# Mutations in a minibinder against a bacterial thioredoxin family protein

The target is a bacterial protein of the thioredoxin family. The site consists of a short helical stretch and the loops around it, and the binder is a helical miniprotein of 68 residues.

Target sequence: MSGQALSSLDQLSQQLTQHPGLLLYFSTPQCNVCKVLRPKLEALFEEHYPEIKNCYVDTTVTPEISGQYSVFAVPTIILFLDGKEFVRKSRNFSPIELIEEVRRPWEIMHS

Starting binder sequence: SLLRILDRLEEINRRLYEEYGNLMLYEMAKAYIKYLRDNAGRMSRREVIKFLTFIIEYIEFARREAAQ

Co-folded model of the target and the binder:
């Protein structure tokens, strides 16, 4: 299932409070690479980290979120753990390497 | 004034699109400028300056990115 579209900073704050992990995916309708990457990344996170909430921002619809987080390039992801930014990747990044980066911190949070 | 600065940034963004044709960069900058234009009246002065600074930096980024 596609990540939840966010329409405000308040909505993002609410999601960060409700979930121990949150993957925030930034894109635009004009970004063809984003369209290909998004389902692959969401499927990997559903498989490896089903408790991490997937959220989506269209930077042209909700510029307040992307502006607040200084998002210049798309695709960009920001992974939050306990409501705090843990890692950020832009443009070209390896979904598999991202999965590996999250493993140890996530295990520690749940130990 | 803020409105005059935003008008200038809109023109710069339009000229970048005319020169390079990168629709994605154009639409992103347009959305950021519109957001500040529409919402500055209910933002603090500090928040306005911070977001305006972000827009200026974004347009410089977009110029370099489009030229590649």
């Amino acid at each position: 299932m596609s990540g939840q579209a966010l329409s405000s900073l308040d909505q993002l704050s609410q999601q960060l409070t409700q979930h121990p992990g949150l993957l925030l995916y930034f894109s635009t309708p004009q970004c063809n690479v984003c369209k290909v990457l998004r389902p692959k990344l969401e499927a990997l996170f559903e498989e490896h980290y089903p408790e991490i909430k997937n959220c989506y921002v269209d930077t042209t619809v909700t510029p307040e979120i992307s502006g607040q987080y200084s998002v210049f390039a798309v695709p960009t992801i920001i992974l939050f753990l306990d409501g705090k930014e843990f890692v950020r990747k832009s443009r070209n990044f390896s979904p598999i390497e991202l999965i590996e980066e999250v493993r140890r911190p996530w295990e520690i949070m749940h130990s | 004034s803020l409105l005059r600065i935003l008008d200038r940034l809109e023109e710069i963004n339009r000229r970048l699109y005319e020169e390079y044709g990168n629709l994605m960069l154009y639409e992103m900058a347009k959305a950021y400028i519109k957001y500040l234009r529409d919402n500055a009246g209910r933002m603090s002065r500090r928040e306005v300056i911070k977001f305006l600074t972000f827009i200026i930096e974004y347009i410089e980024f977009a110029r370099r990115e489009a030229a590649q």

All structures and outcomes described here are computed predictions, and none has been measured. Each round mutates the parent, the best design so far, and its mutations carry forward only where stated. Target residues are marked as such, and all others belong to the binder.

Round 1. E27H and M28Y in helix 2 are combined with F61M in helix 3. In the starting design, E27 touches target Q30, M28 lies against target T28 and V74, and F61 covers target F72 and A73. The variant ranks far lower and cannot be placed reliably on the target. Crowding at position 28 or loss of the ring at 61 could be responsible, but the mutations are not separated.

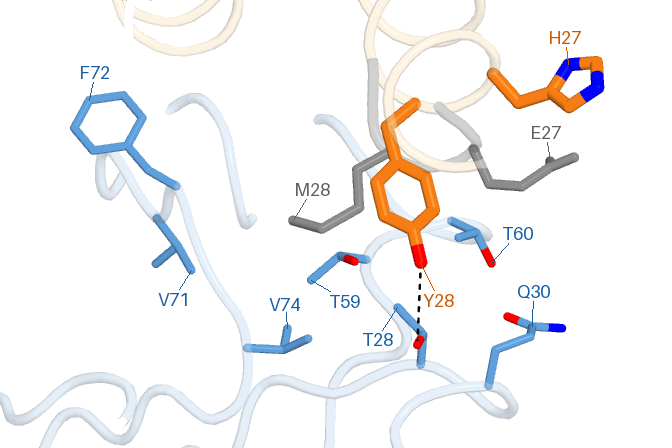
M28Y and E27H near target T28, Q30 and V74, with old side chains in gray, new ones in orange and target residues in blue. Each close-up shows one of several predicted models, with close polar atoms joined by dashes; the text follows the consensus of the predictions, so the two can differ.

Round 2. E57R reverses the charge of a helix 3 residue that only grazes target F72. The predicted effect is positive, and the variant becomes the parent. R57 rests against target F72, probably because its long chain and flat, cationic tip suit an aromatic ring better than a carboxylate does.

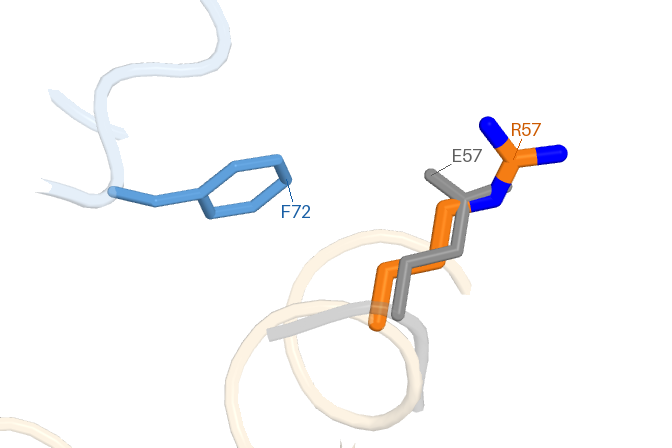
E57R beside target F72.

Round 3. F61L puts a smaller, branched side chain in place of a helix 3 ring that contacts target F72, A73 and R91. The result is a predicted loss. L61 reaches only target F72, suggesting that leucine is too short to cover this patch despite being hydrophobic.

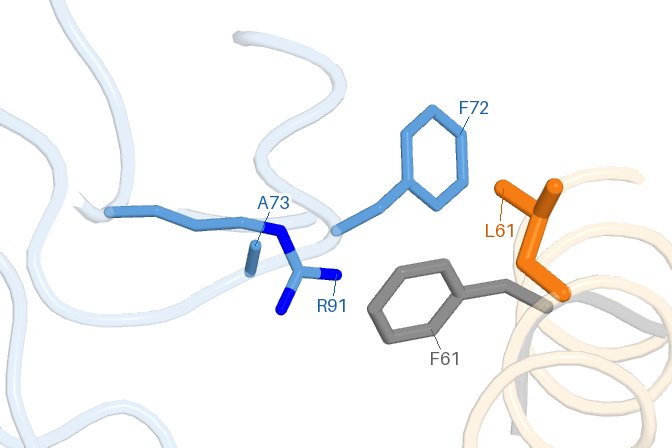
F61L with target F72, A73 and R91.

Round 4. A31V in helix 2 accompanies K50Y and Y58L in helix 3. A31 sits against target T60, K50 brushes target Q68, and Y58 leans on target F72. The predicted effect is strongly negative. No dependable binding arrangement emerges, so contacts cannot show whether the added bulk at 31, the new ring at 50 or the missing ring at 58 matters most.

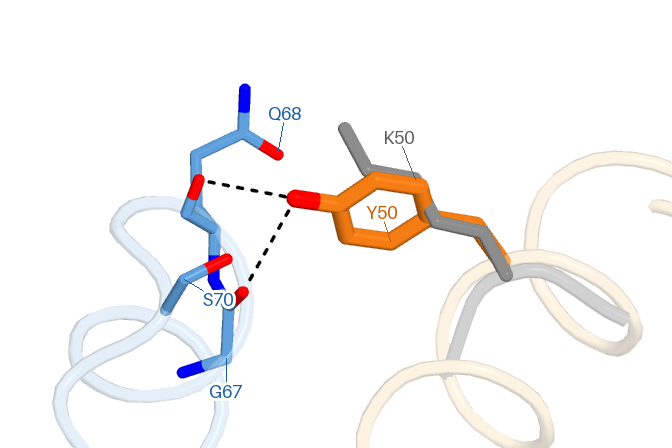
K50Y near target G67, Q68 and S70.

Round 5. Y32E, F54Y and Y58I alter aromatic residues on helices 2 and 3. Y32 touches target T59 and P63, F54 spans target S66, G67, S70 and F72, and Y58 also meets target F72. This design is expected to be a much weaker binder, and its position on the target is uncertain. Burying a charge or a hydroxyl is often costly, as is shrinking a packed side chain, and any of these may contribute.

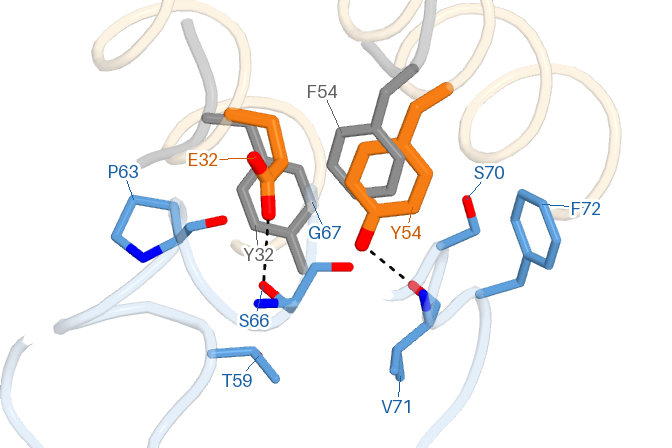
F54Y and Y32E among target P63, S66, G67 and F72.

Round 6. M28Q replaces the helix 2 methionine lying against target T28 and V74 with an amide of similar length. The variant ranks higher and takes over as parent. Q28 contacts target T59 and hydrogen bonds to its backbone and side chain, while Y32 gains a hydrogen bond to target S66. These polar interactions appear to outweigh some packing lost by M24, F51 and F54.

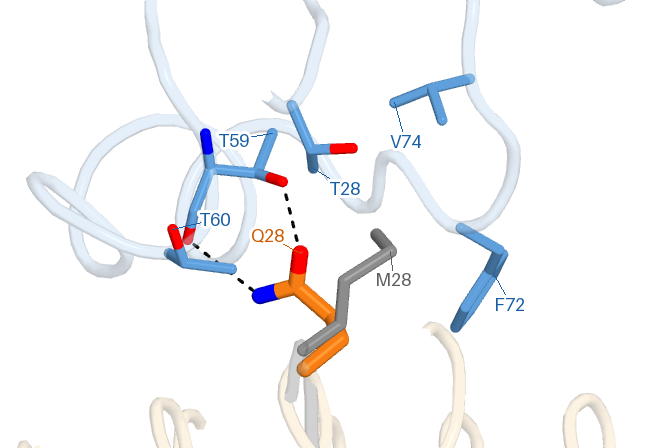
M28Q with target T28, T59, F72 and V74.

Round 7. Y32I and Y35V in helix 2 join E65Q in helix 3. Y32 touches target P63 and hydrogen bonds to target S66, Y35 covers target P63 and E64, and E65 forms a salt bridge with target R91. A large predicted loss follows, with no reliably modelled complex. Shorter, β-branched residues may fit both the site and their own helix poorly, and glutamine cannot form the salt bridge, but the individual costs are unknown.

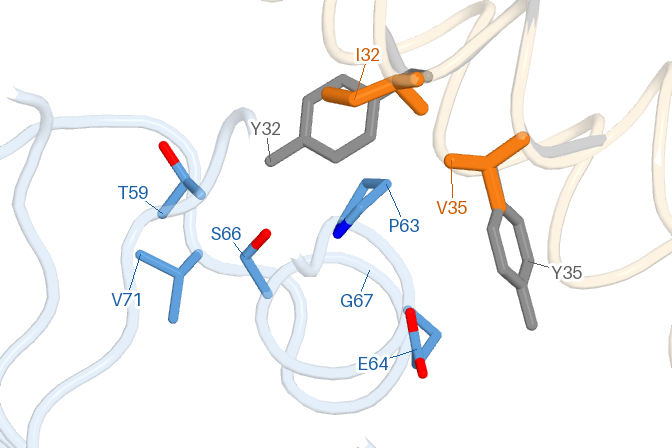
Y32I and Y35V laid onto the parent's pose, near target P63, E64 and S66.

Round 8. The mutations are M24H and A31N in helix 2 and R57M in helix 3. M24 contacts target Q30 and C31, A31 meets target T60, and R57 lies on target F72. The ranking is essentially unchanged, and the parent stays. H24 keeps only target Q30, N31 hydrogen bonds to the backbone of target T60, and M57 still touches target F72. Y32, F51 and F54 pick up extra packing, so gains and losses may cancel.

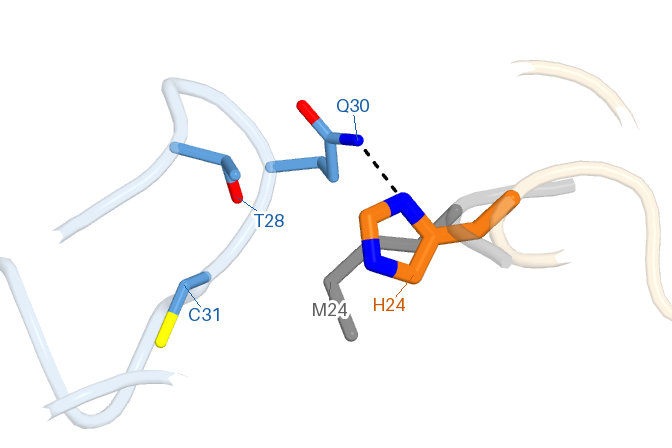
M24H beside target T28, Q30 and C31.

Round 9. A31Q, R57E and F61L are applied together, where A31 adjoins target T60, R57 meets target F72, and F61 covers target F72 and A73. The design ranks far below the parent. Q31 hardly reaches target T60, and E57 and L61 touch only target F72. A new hydrogen bond from K50 to the backbone of target Q68 does not compensate. Rounds 2 and 3 suggest that R57E and F61L both contribute, while the role of A31Q is unresolved.

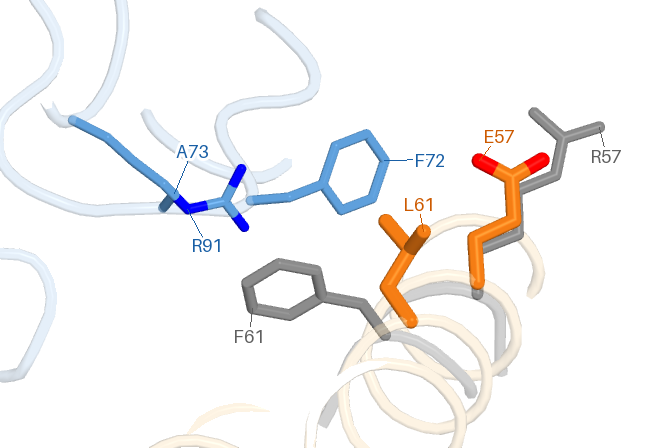
F61L and R57E with target F72, A73 and R91.

Round 10. Q28M restores methionine where glutamine hydrogen bonds to target T59. It comes with R42S in a loop and R63E in helix 3, both at positions without persistent target contact. The predicted loss is large. M28 returns to target T28 and V74, the hydrogen bonds to target T59 and S66 disappear, and S42 and E63 remain off the interface. The reversion probably contributes, given round 6, although the changes in charge may add to the cost.

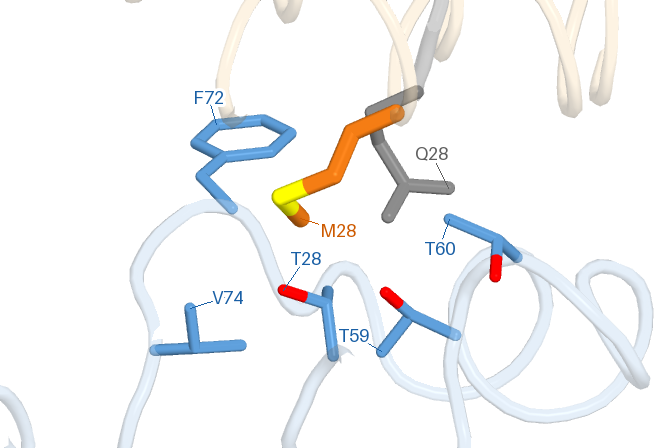
Q28M with target T28, T59 and V74.

Round 11. E19R in helix 1 is combined with A29G and Y32F in helix 2. Of the old residues, only Y32 steadily engages the site, touching target P63 and hydrogen bonding to target S66. The outcome is a predicted gain, and all three mutations enter the parent. F32 lies against target P63 and S66, while R19 and G29 make no lasting contact. L23 and E27 gain contact with target Q30, and M24 with target V74, although Q28 loses its bond to the backbone of target T59. The hydroxyl at 32 seems dispensable, but no single mutation can be credited.

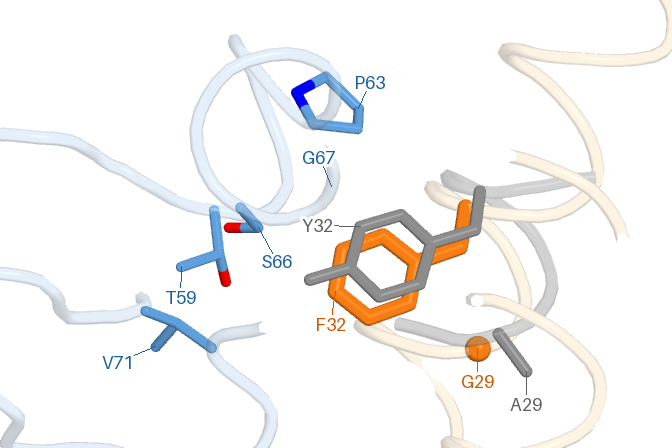
Y32F and A29G, shown with target P63, S66 and G67.

Round 12. E27D shortens the helix 2 acid that rests on target Q30. The predicted effect is neutral, so the parent is retained. D27 only skims target Q30 and T60, which suggests that the glutamate's contact contributes little.

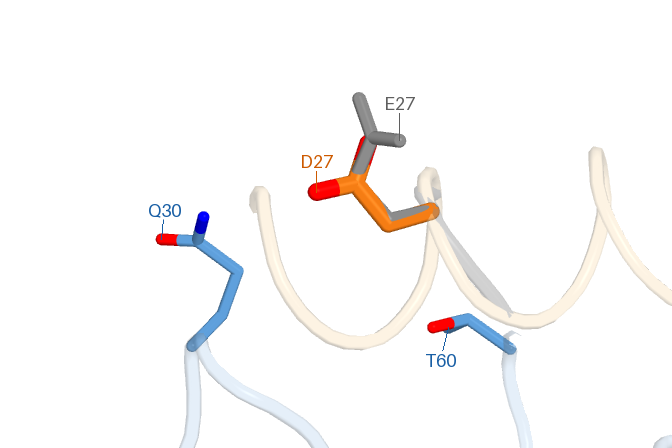
E27D near target Q30 and T60.

Round 13. Y35N exchanges the helix 2 ring covering target P63 and E64 for a short amide. A much weaker binder is expected. N35 still touches target P63 and hydrogen bonds to target E64, but L23 and E27 leave target Q30, and Q28 trades a backbone hydrogen bond with target F72 for one with target T59. The new polar contact apparently cannot replace a broad ring against proline.

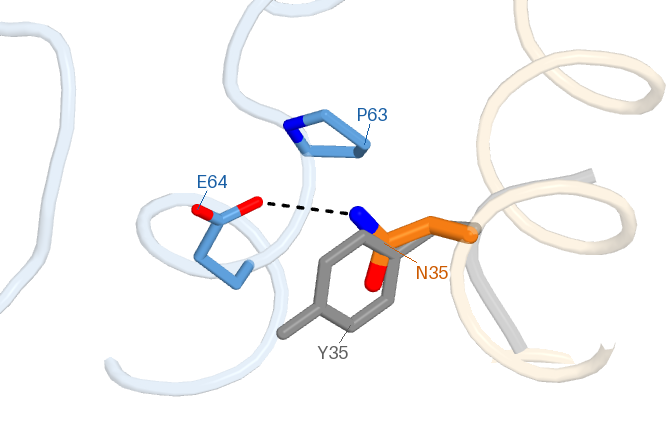
Y35N beside target P63 and E64.

Round 14. M24Y introduces a ring in helix 2, where methionine contacts target Q30, C31 and V74. The variant ranks far lower. Y24 retains only target V74, probably because a rigid, bulky side chain cannot follow these loops as flexible methionine does.

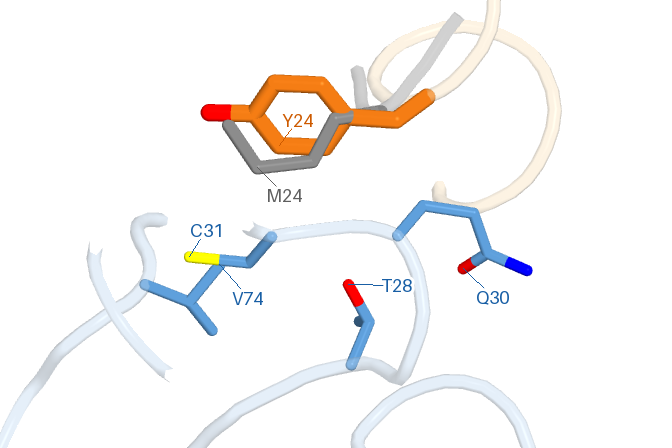
M24Y with target Q30, C31 and V74.

Round 15. F54R places a charge in helix 3, where phenylalanine lies across target S66, G67, S70 and F72. The predicted effect is strongly negative. R54 turns toward target Q68, hydrogen bonding to its side chain and to the backbone of target G67 and Q68, while L23, M24 and E27 lose target Q30. Glycine leaves a flat surface, and a ring likely covers it better than arginine does.

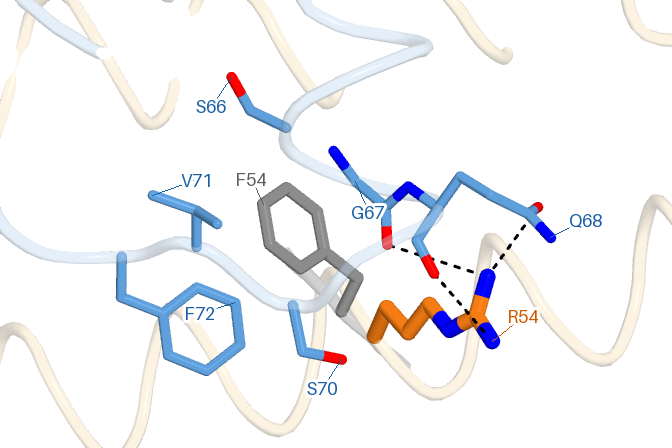
F54R among target G67, Q68, S70 and F72.

Round 16. R57E, on its own, returns glutamate to the helix 3 position resting on target F72. The design ranks lower. E57 also touches target F72, so contact alone does not explain the difference. As in round 2, a negative charge may be less suitable beside this ring.

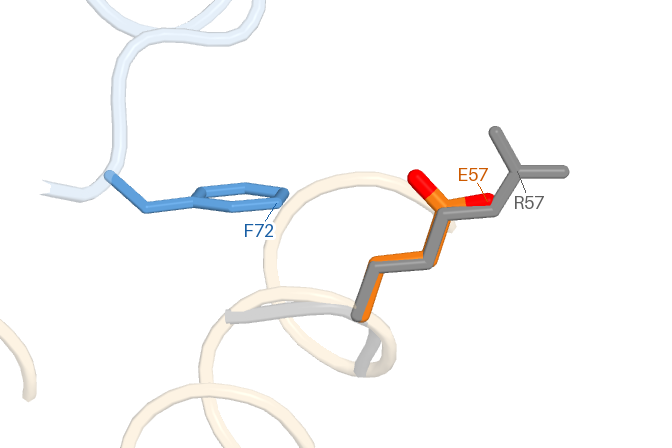
R57E beside target F72.

Round 17. Y35Q substitutes a longer amide than in round 13 for the tyrosine over target P63 and E64. The result is a large predicted loss. Q35 keeps only target P63, and the other contacts shift as they do with asparagine. The shared pattern suggests that the ring helps hold helix 2 in position.

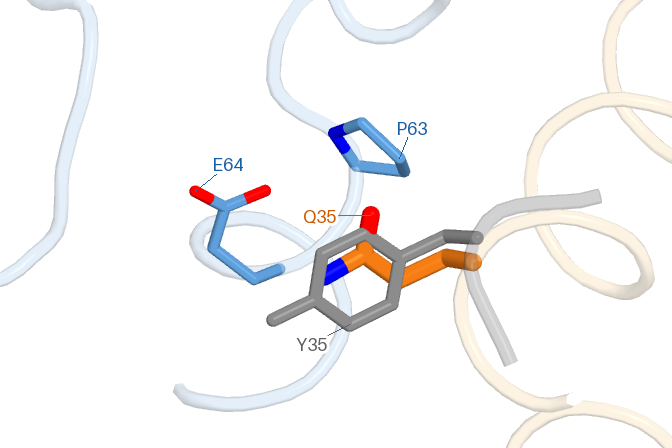
Y35Q with target P63 and E64.

Round 18. F61Y adds a hydroxyl to the helix 3 ring on target F72 and A73. The variant ranks about level with the parent and is not carried forward. Y61 keeps the same partners. Together with round 3, this implies that the ring matters here and the hydroxyl is merely tolerated.

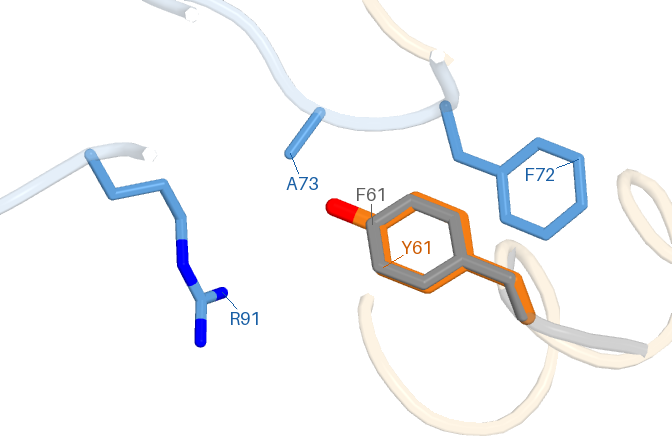
F61Y near target F72, A73 and R91.

Round 19. Y58L alone replaces the helix 3 tyrosine leaning on target F72. The design is expected to bind much more weakly. L58 still touches target F72, but F61 loses target A73, M24 shifts from target Q30 to target T28, and F54 gains target V71. The larger ring may support the seating of both helices, and its removal could also account for part of the loss in round 4.

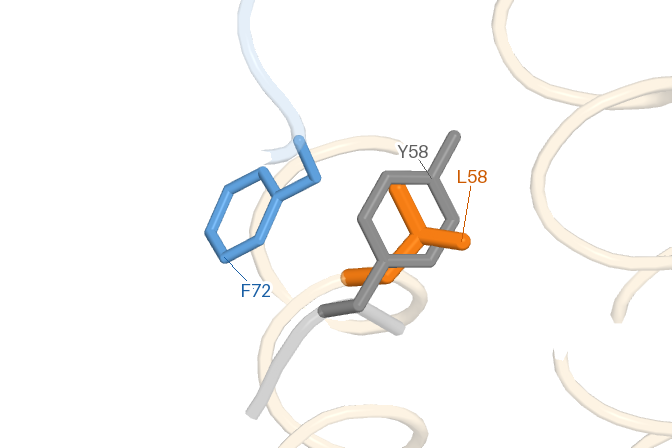
Y58L beside target F72.

The best design overall is the parent established in round 11, which carries E19R, M28Q, A29G, Y32F and E57R. It ranks far higher than the starting design, and its interface is predicted with confidence.

Final binder sequence: SLLRILDRLEEINRRLYERYGNLMLYEQGKAFIKYLRDNAGRMSRREVIKFLTFIIRYIEFARREAAQ

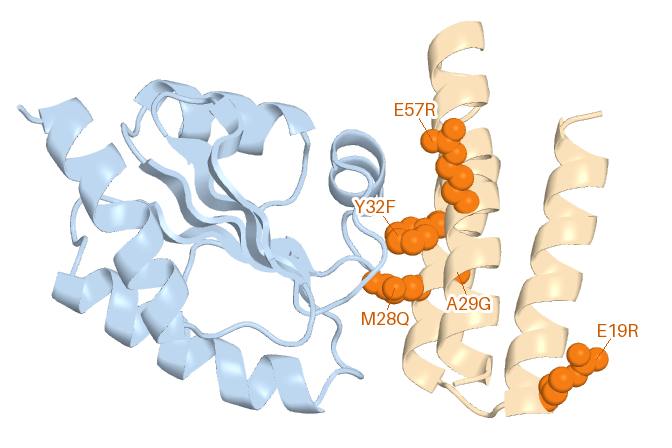
The whole final complex, with the target in pale blue, the binder in pale orange and side chains that differ from the start as orange spheres.

Against this target, the predictions favor a largely aromatic face on helices 2 and 3. F32 and Y35 cover target P63, F54 lies across target G67, and F54, Y58 and either phenylalanine or tyrosine at 61 gather around target F72. Beside that ring, arginine at 57 is preferred to glutamate. Position 28 favors glutamine, which in the final design hydrogen bonds to target T59 and the backbone of target F72, and flexible methionine suits position 24 near target C31. Position 27 accepts either acid. A31 against target T60 and the salt bridge from E65 to target R91 are retained, but neither is tested alone.

The predictions disfavor amides at 35, arginine at 54, leucine at 58 or 61, and tyrosine at 24. New hydrogen bonds appear useful when the side chain keeps a similar size, as at 28, but at 35 and 54 they do not make up for a lost ring.